# Antibody variants against a Corynebacterium MIP18 family-like domain-containing protein

Target sequence: MTDPVDPYQNENSSFSAGGERPEQTEEQLSKAFDITEFMRDVIDPELGINVVDLGLVYDLWLEEEDGKELAMINMTLTSPACPLTDVIAEQVEDIVTGKKLADGVRINWVWMPPWGPHMISEEGREQLQALGFAV

Starting antibody Fv, numbered sequentially along each chain: VH: EVQLVQSGAEVKKPGASVKVSCKASGYIFTDDSIHWVRQAPGQGLEWIGYIFPDYDYTTYRRKFQGRVTMTADTSTSTVYMELSSLRSEDTAVYYCARGPYDSYSYSLDYWGQGTLVTVSS VL: DVQVTQSPSSLSASVGDRVTITCRSSQSLQLGIFGNFLSWYLHKPGKAPQLLIYEASNRASGVPDRFSGSGSGTDFTLTISSLQPEDFATYYCQQTYSPPYTFGQGTKVEIK

Predicted starting complex, target first:
Amino acid sequence: MTDPVDPYQNENSSFSAGGERPEQTEEQLSKAFDITEFMRDVIDPELGINVVDLGLVYDLWLEEEDGKELAMINMTLTSPACPLTDVIAEQVEDIVTGKKLADGVRINWVWMPPWGPHMISEEGREQLQALGFAV
Amino acid sequence: EVQLVQSGAEVKKPGASVKVSCKASGYIFTDDSIHWVRQAPGQGLEWIGYIFPDYDYTTYRRKFQGRVTMTADTSTSTVYMELSSLRSEDTAVYYCARGPYDSYSYSLDYWGQGTLVTVSS
Amino acid sequence: DVQVTQSPSSLSASVGDRVTITCRSSQSLQLGIFGNFLSWYLHKPGKAPQLLIYEASNRASGVPDRFSGSGSGTDFTLTISSLQPEDFATYYCQQTYSPPYTFGQGTKVEIK
Repeated sequence: MTDPVDPYQNENSSFSAGGERPEQTEEQLSKAFDITEFMRDVIDPELGINVVDLGLVYDLWLEEEDGKELAMINMTLTSPACPLTDVIAEQVEDIVTGKKLADGVRINWVWMPPWGPHMISEEGREQLQALGFAV
Repeated sequence: EVQLVQSGAEVKKPGASVKVSCKASGYIFTDDSIHWVRQAPGQGLEWIGYIFPDYDYTTYRRKFQGRVTMTADTSTSTVYMELSSLRSEDTAVYYCARGPYDSYSYSLDYWGQGTLVTVSS
Repeated sequence: DVQVTQSPSSLSASVGDRVTITCRSSQSLQLGIFGNFLSWYLHKPGKAPQLLIYEASNRASGVPDRFSGSGSGTDFTLTISSLQPEDFATYYCQQTYSPPYTFGQGTKVEIK
């Protein structure tokens, strides 16, 4: 599968390559994909749509620390002034640790690229339309 | 009070480059974006791109990709826009404008005075 | 890219007239409770553009209440309820939903 297109079209930027992300094995990549799919149970309370379809999950990968497996997540919000980090973080922790997907989670709140409404997936737009929002 | 003060007018030959400066004051320079917009004679406003100075993050309109570079010097609260390989159709007034980051609307609330760049053979 | 198209391209009006300018987007600019990603600007020759309306309907600081914005989704309107001599200028809409943040082609308002 080809790489997703950066919606801000910075042709040489790597969305997931912050320079400190460790190499992932095939098992880790598969698990990161599974965890990302479970993140669809995390709901943005302002919009009522899951954080994955809103485009708020910029990257997810696994690291091992002291024999524990941690899910590392780069996430954003619809605005850096948004007061929802604690609410969303609680939901993420409940899902990841409560479903035993990893031993813990570490959320890095990132602000670049800035989130915009164009990052909403086709599925997210369909959900918003079904709820009666104009998108 | 927010001010954006731009460098003076430039006259250039085709194929040259121009670098326009935009000095910001009266707000926290590192929190907001600076956008560049131009207006060629008899034409409307054209968005070129933006920079978030603290993150050194840029986005350019595709037609300018490869010819435009935006940089920031946070120690002087100054943004620069450099446009290379100039042609006559690049003759325009170039504006910088602030886009507040805490507003996801990205409205351009304060503008520089404009810099005329003339490209003539 | 999202395109926005203004109508009319120009108009002539007298002081005191009500003026309306429309902006139509190639796709919806609305996101739920966050509103509409559409701004309006006034531009006079030799001056910097001035923000009039943000998020489709909010007047920017210092903008007289004769200026109002309305609309949602794909169709937006700027209204000047009673045109003043200082209001003849070119008006632009801009979408800020998706980069590139495109402007409409402009509407020139001339006083008869």

All structures and outcomes here are computed predictions, untested by experiment.

## Variant 1

The starting design is the first reference. Imagine changing only light-chain Q to S at position 30. How would affinity compare?

Predicted affinity is higher, and this variant becomes the reference. Light-chain Q30 rests against target A134, whereas serine has no steady partner. Elsewhere, light-chain L31 gains contact with target R125 and L128, and the heavy-chain D56 backbone forms a hydrogen bond to target S14. The shorter side chain may let its loop settle closer to the target.

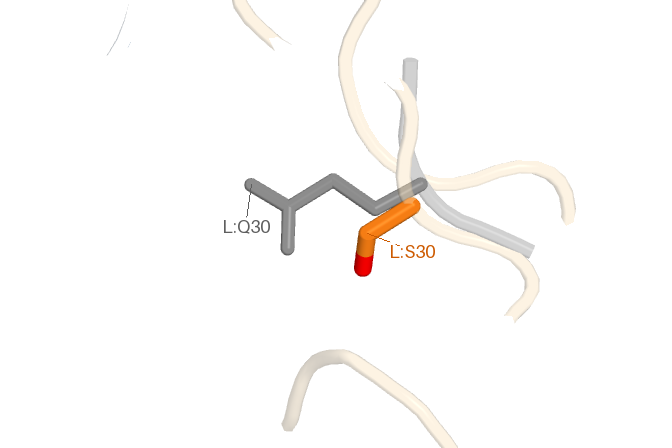
Light-chain Q to S at position 30, with the old side chain (gray) overlaid on the new (orange) and no target residue (blue elsewhere) close enough to draw. These views use one predicted model apiece and draw its polar contacts as dashes; the text follows the consensus of the predictions, so the two can differ.

## Variant 2

Would three heavy-chain substitutions, Y to I at position 55, Y to V at position 57 and Y to L at position 101, tighten or loosen the grip?

They are predicted to loosen it greatly, so the reference stays. In the reference, heavy-chain Y55 lies against target W111 and M112, and heavy-chain Y57 against target F15 and M112 through P114. Heavy-chain Y101 meets target P80, M112 and P114 and hydrogen-bonds to the target W111 backbone. The variant cannot be placed reliably. Smaller aliphatic groups probably cover this nonpolar patch less well than rings, though no substitution can be singled out.

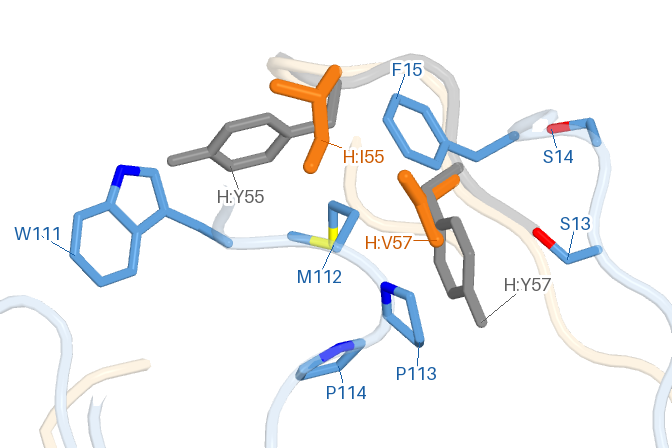
Heavy-chain Y to I at position 55 and Y to V at position 57, overlaid on the earlier pose beside target S13–F15 and W111–P114.

## Variant 3

Do heavy-chain F to Y at position 52, heavy-chain D to Y at position 102 and light-chain G to S at position 32 make a better binder?

No, they make a poorer predicted binder and are dropped. Either ring at heavy-chain 52 meets target M112 and P114. Heavy-chain Y102 reaches target P80, where aspartate had no steady partner. Light-chain S32 hydrogen-bonds to the backbone of target L128, a residue glycine only grazed. However, the pose shifts and heavy-chain D56 loses its bond to target S14, so the added contacts may come at the expense of overall fit.

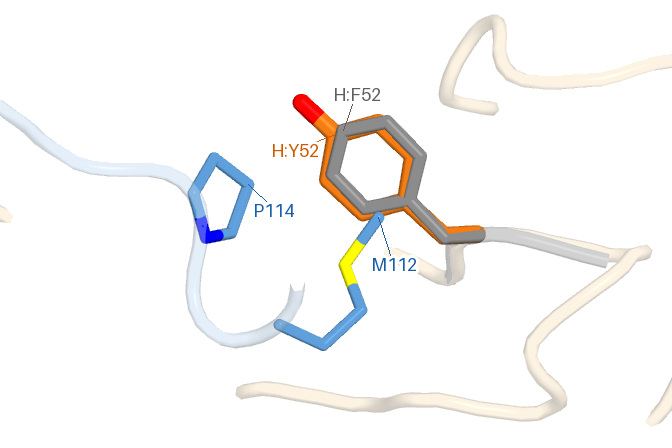
Heavy-chain F to Y at position 52, with the old binder overlaid on the new pose beside target M112 and P114.

## Variant 4

Could light-chain G to A at position 32 cost the binder some grip?

Yes, the modelled grip loosens, and the reference stands. Glycine brushes target L128, while alanine brushes target L128 and G132. These faint contacts do not explain the loss.

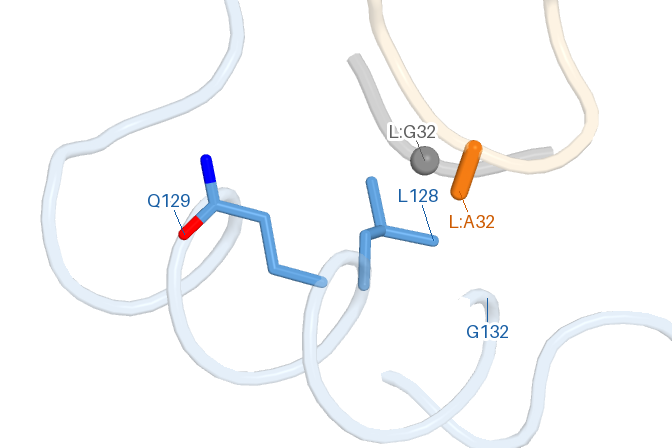
Light-chain G to A at position 32, with target L128, Q129 and G132.

## Variant 5

If light-chain S to G at position 28 were the only difference, would binding remain the same?

Yes, predicted binding is about the same, and the reference is kept. Neither residue holds a steady contact with the target, which probably makes the hydroxyl dispensable.

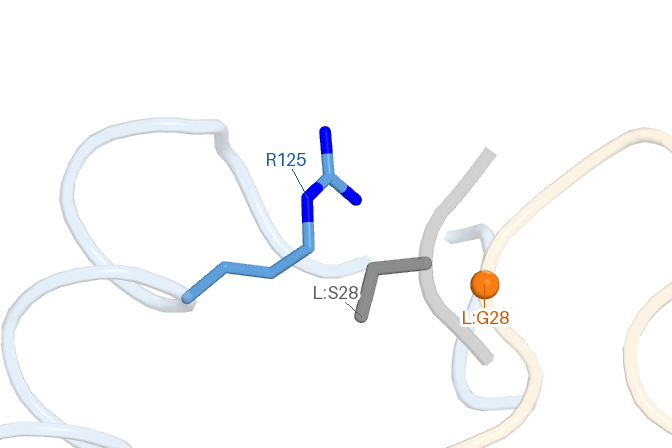
Light-chain S to G at position 28, with target R125.

## Variant 6

A variant with light-chain S to T at position 98 binds about as well as the reference. True or false?

True, according to the prediction, and serine stays. Both small hydroxyl-bearing residues sit against target H118, so the extra methyl seems tolerated. Heavy-chain D56 loses its bond to target S14, suggesting that this bond matters little.

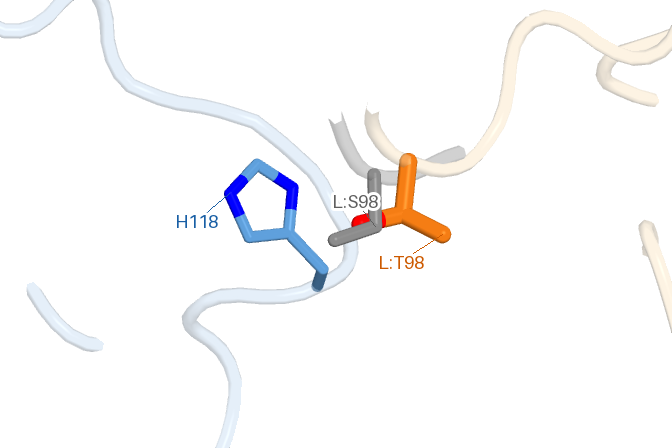
Light-chain S to T at position 98, with target H118.

## Variant 7

Suppose the only change is heavy-chain Y to R at position 57. How would affinity compare?

Computed affinity is far lower, so tyrosine remains. Its ring, in the second heavy-chain binding loop, lies against target F15, M112, P113 and P114. With arginine, no dependable binding arrangement emerges. A flexible, charged side chain is probably a poor match for this nonpolar surface.

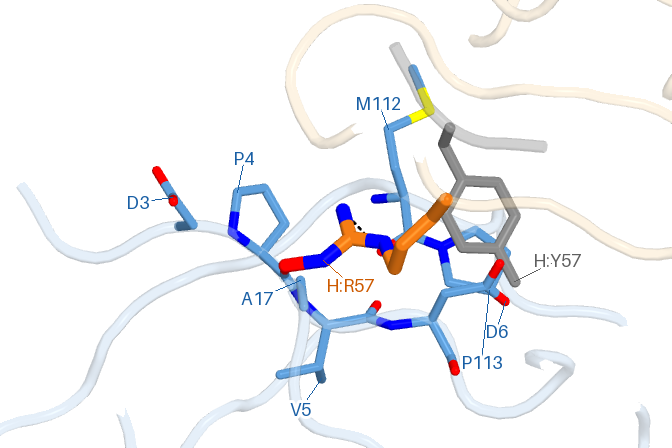
Heavy-chain Y to R at position 57, with target D3–D6, A17, M112 and P113.

## Variant 8

Would heavy-chain Y to F at position 104 tighten or loosen the grip?

Likely neither: the predicted grip is similar, and the reference is unchanged. Tyrosine only skims target T78, and phenylalanine makes no lasting contact, so the hydroxyl appears to add little. The bond from heavy-chain D56 to target S14 again disappears without evident cost.

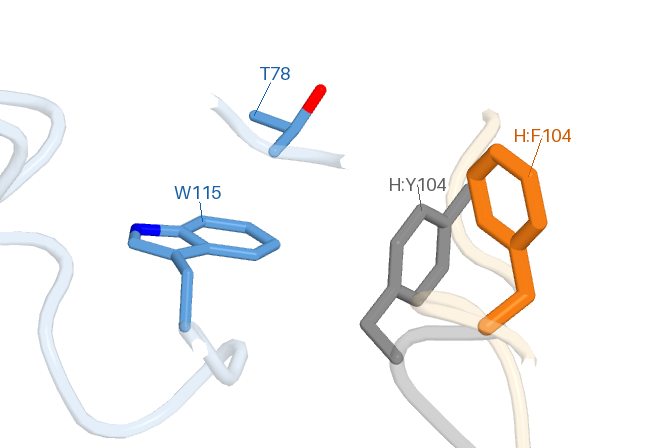
Heavy-chain Y to F at position 104, with target T78 and W115.

## Variant 9

Is the binder better with heavy-chain Y to R at position 106, light-chain G to A at position 32 and light-chain Y to W at position 97?

Yes, it is predicted to bind better and becomes the reference. Heavy-chain Y106 presses on target P114, whereas arginine only grazes P114 and W115. Light-chain A32 now sits against target L128, which glycine merely brushed. Light-chain W97 keeps tyrosine's contacts with target P117 and H118, including the hydrogen bond from its backbone to H118. Heavy-chain D56 loses its bond to target S14.

The larger ring and the added methyl may improve packing, but the credit cannot be divided. Alanine alone was unfavorable in variant 4, so either its effect depends on context or its companions outweigh it.

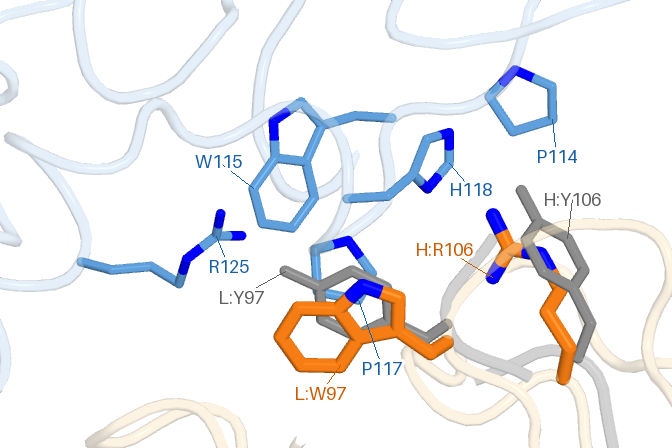
Light-chain Y to W at position 97 and heavy-chain Y to R at position 106, with target P114, W115, P117, H118 and R125.

## Variant 10

Could light-chain S to D at position 98 weaken the hold on the target?

Yes, the predicted hold weakens, and serine is retained. Both residues lie against target H118, so the contacts reveal no cause. Since threonine was tolerated, the penalty may come from partly shielding a charge from water.

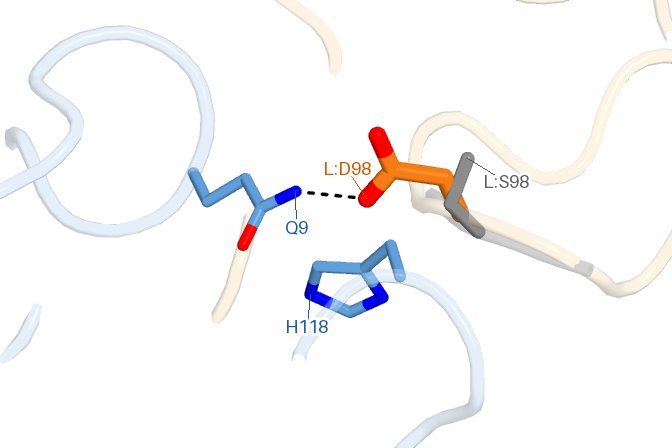
Light-chain S to D at position 98, with target Q9 and H118.

## Variant 11

Would binding stay the same with heavy-chain Y to F at position 50, light-chain A to F at position 32 and light-chain S to N at position 98?

No, computed binding falls sharply, and none is kept. Heavy-chain position 50 loses its faint touch on target P114. Light-chain F32 meets target L131 and G132 instead of L128, while light-chain N98 keeps the contact with target H118 and adds a hydrogen bond to it. The light-chain phenylalanine may be too bulky for alanine's place, though its effect is not isolated.

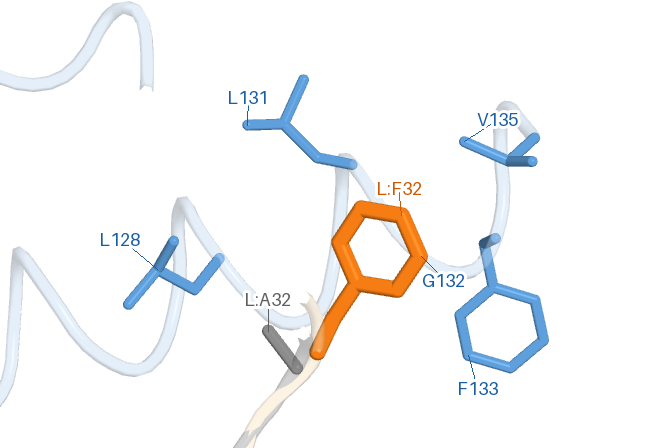
Light-chain A to F at position 32, with target L128, L131–F133 and V135.

## Variant 12

Light-chain I to G at position 33 leaves binding roughly unchanged. True or false?

False: the variant is predicted to bind far better and becomes the reference. Isoleucine leans on target L47, whereas glycine forms a backbone-to-backbone hydrogen bond with target A134. Removing the side chain plausibly gives the loop the room and flexibility to make that bond. The gain comes even though heavy-chain Y57 loses contact with target P114.

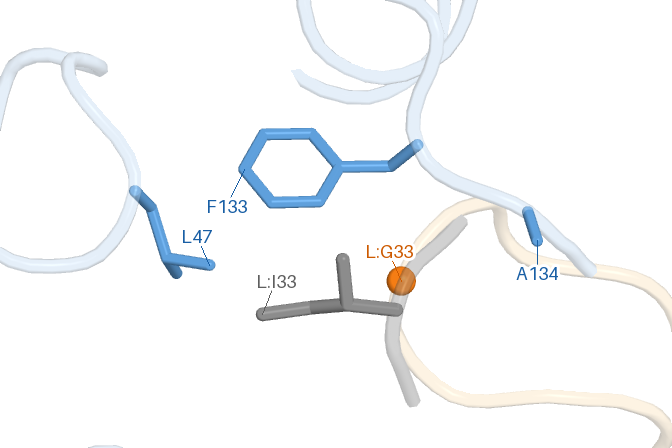
Light-chain I to G at position 33, with target L47, F133 and A134.

## Variant 13

Imagine combining heavy-chain Y to I at position 57, heavy-chain D to F at position 102 and light-chain G to L at position 33. How would affinity compare?

Expected affinity is far lower, and the reference holds. The substitutions remove the heavy-chain ring covering target S13, F15, M112 and P113, and the light-chain glycine bonded to target A134. Heavy-chain D102 has no steady contact to lose. The variant's placement is too uncertain to interpret, but variants 7 and 12 make heavy-chain 57 and light-chain 33 plausible causes.

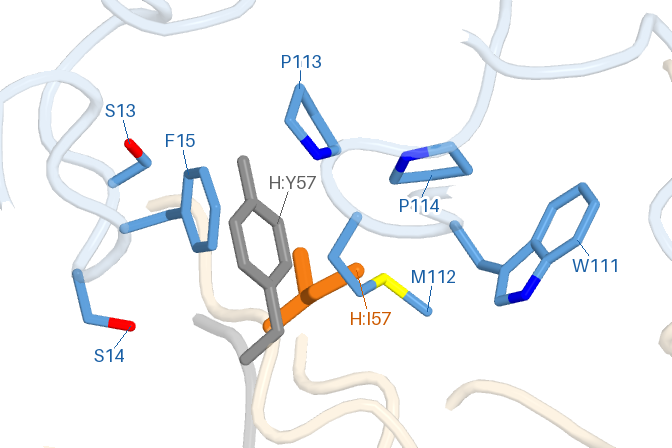
Heavy-chain Y to I at position 57, overlaid on the earlier pose beside target S13–F15 and W111–P114.

## Variant 14

Would heavy-chain F to I at position 52, light-chain G to V at position 33 and light-chain F to M at position 37 tighten or loosen the grip?

The modelled grip loosens greatly, and the variant is set aside. Heavy-chain I52 still meets target M112 and P114, and light-chain M37 still meets target P117. Light-chain V33 trades the bond to target A134 for contact with L47 and F133. Light-chain L31 also loses target P117 and I120, and light-chain A32 loses target L128. Valine may displace the loop, although the lost rings could contribute too.

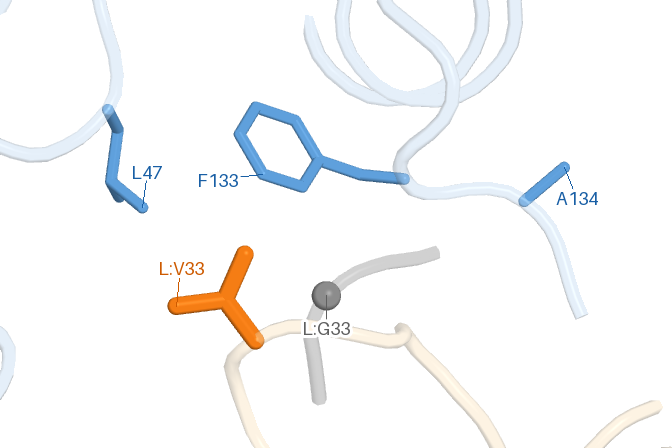
Light-chain G to V at position 33, with target L47, F133 and A134.

## What the predictions favor

Variant 12 is the best overall, with far better predicted binding than the start. It carries light-chain S30, A32, G33 and W97, and heavy-chain R106.

Its sequence: VH: EVQLVQSGAEVKKPGASVKVSCKASGYIFTDDSIHWVRQAPGQGLEWIGYIFPDYDYTTYRRKFQGRVTMTADTSTSTVYMELSSLRSEDTAVYYCARGPYDSYSRSLDYWGQGTLVTVSS VL: DVQVTQSPSSLSASVGDRVTITCRSSQSLSLAGFGNFLSWYLHKPGKAPQLLIYEASNRASGVPDRFSGSGSGTDFTLTISSLQPEDFATYYCQQTWSPPYTFGQGTKVEIK

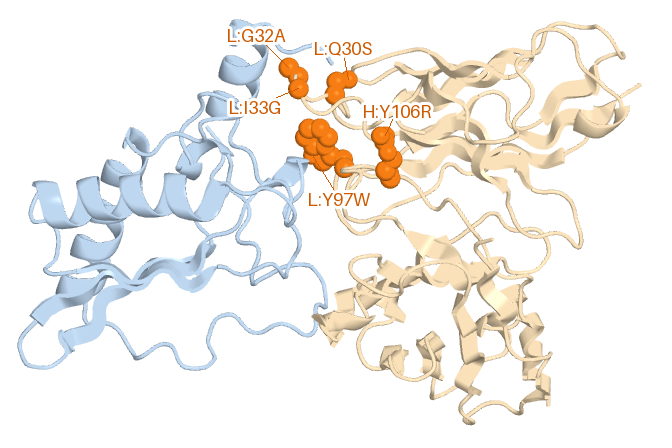
The final complex, with the target pale blue, the binder pale orange and side chains that differ from the start as orange spheres.

The predictions favor aromatic side chains at heavy-chain 52, 55, 57 and 101, covering the target's W111–P114 loop, although only position 57 is tested alone. Nearby, heavy-chain T58 and Y60 hydrogen-bond to target S14 and N12, respectively, and heavy-chain R62 forms a salt bridge with target E11.

On the light chain, they favor serine at 30 and glycine at 33, whose backbone pairs with target A134. Nonpolar light-chain L31, F37 and W97 gather around target P117, light-chain A32 and F34 meet target L128, and a small, neutral serine or threonine at light-chain 98 suits target H118.

They argue against arginine at heavy-chain 57, aspartate at light-chain 98 and branched side chains at light-chain 33. Less certainly, because the evidence comes from combined substitutions, they disfavor bulk at light-chain 32 and aliphatic replacements for the interface rings.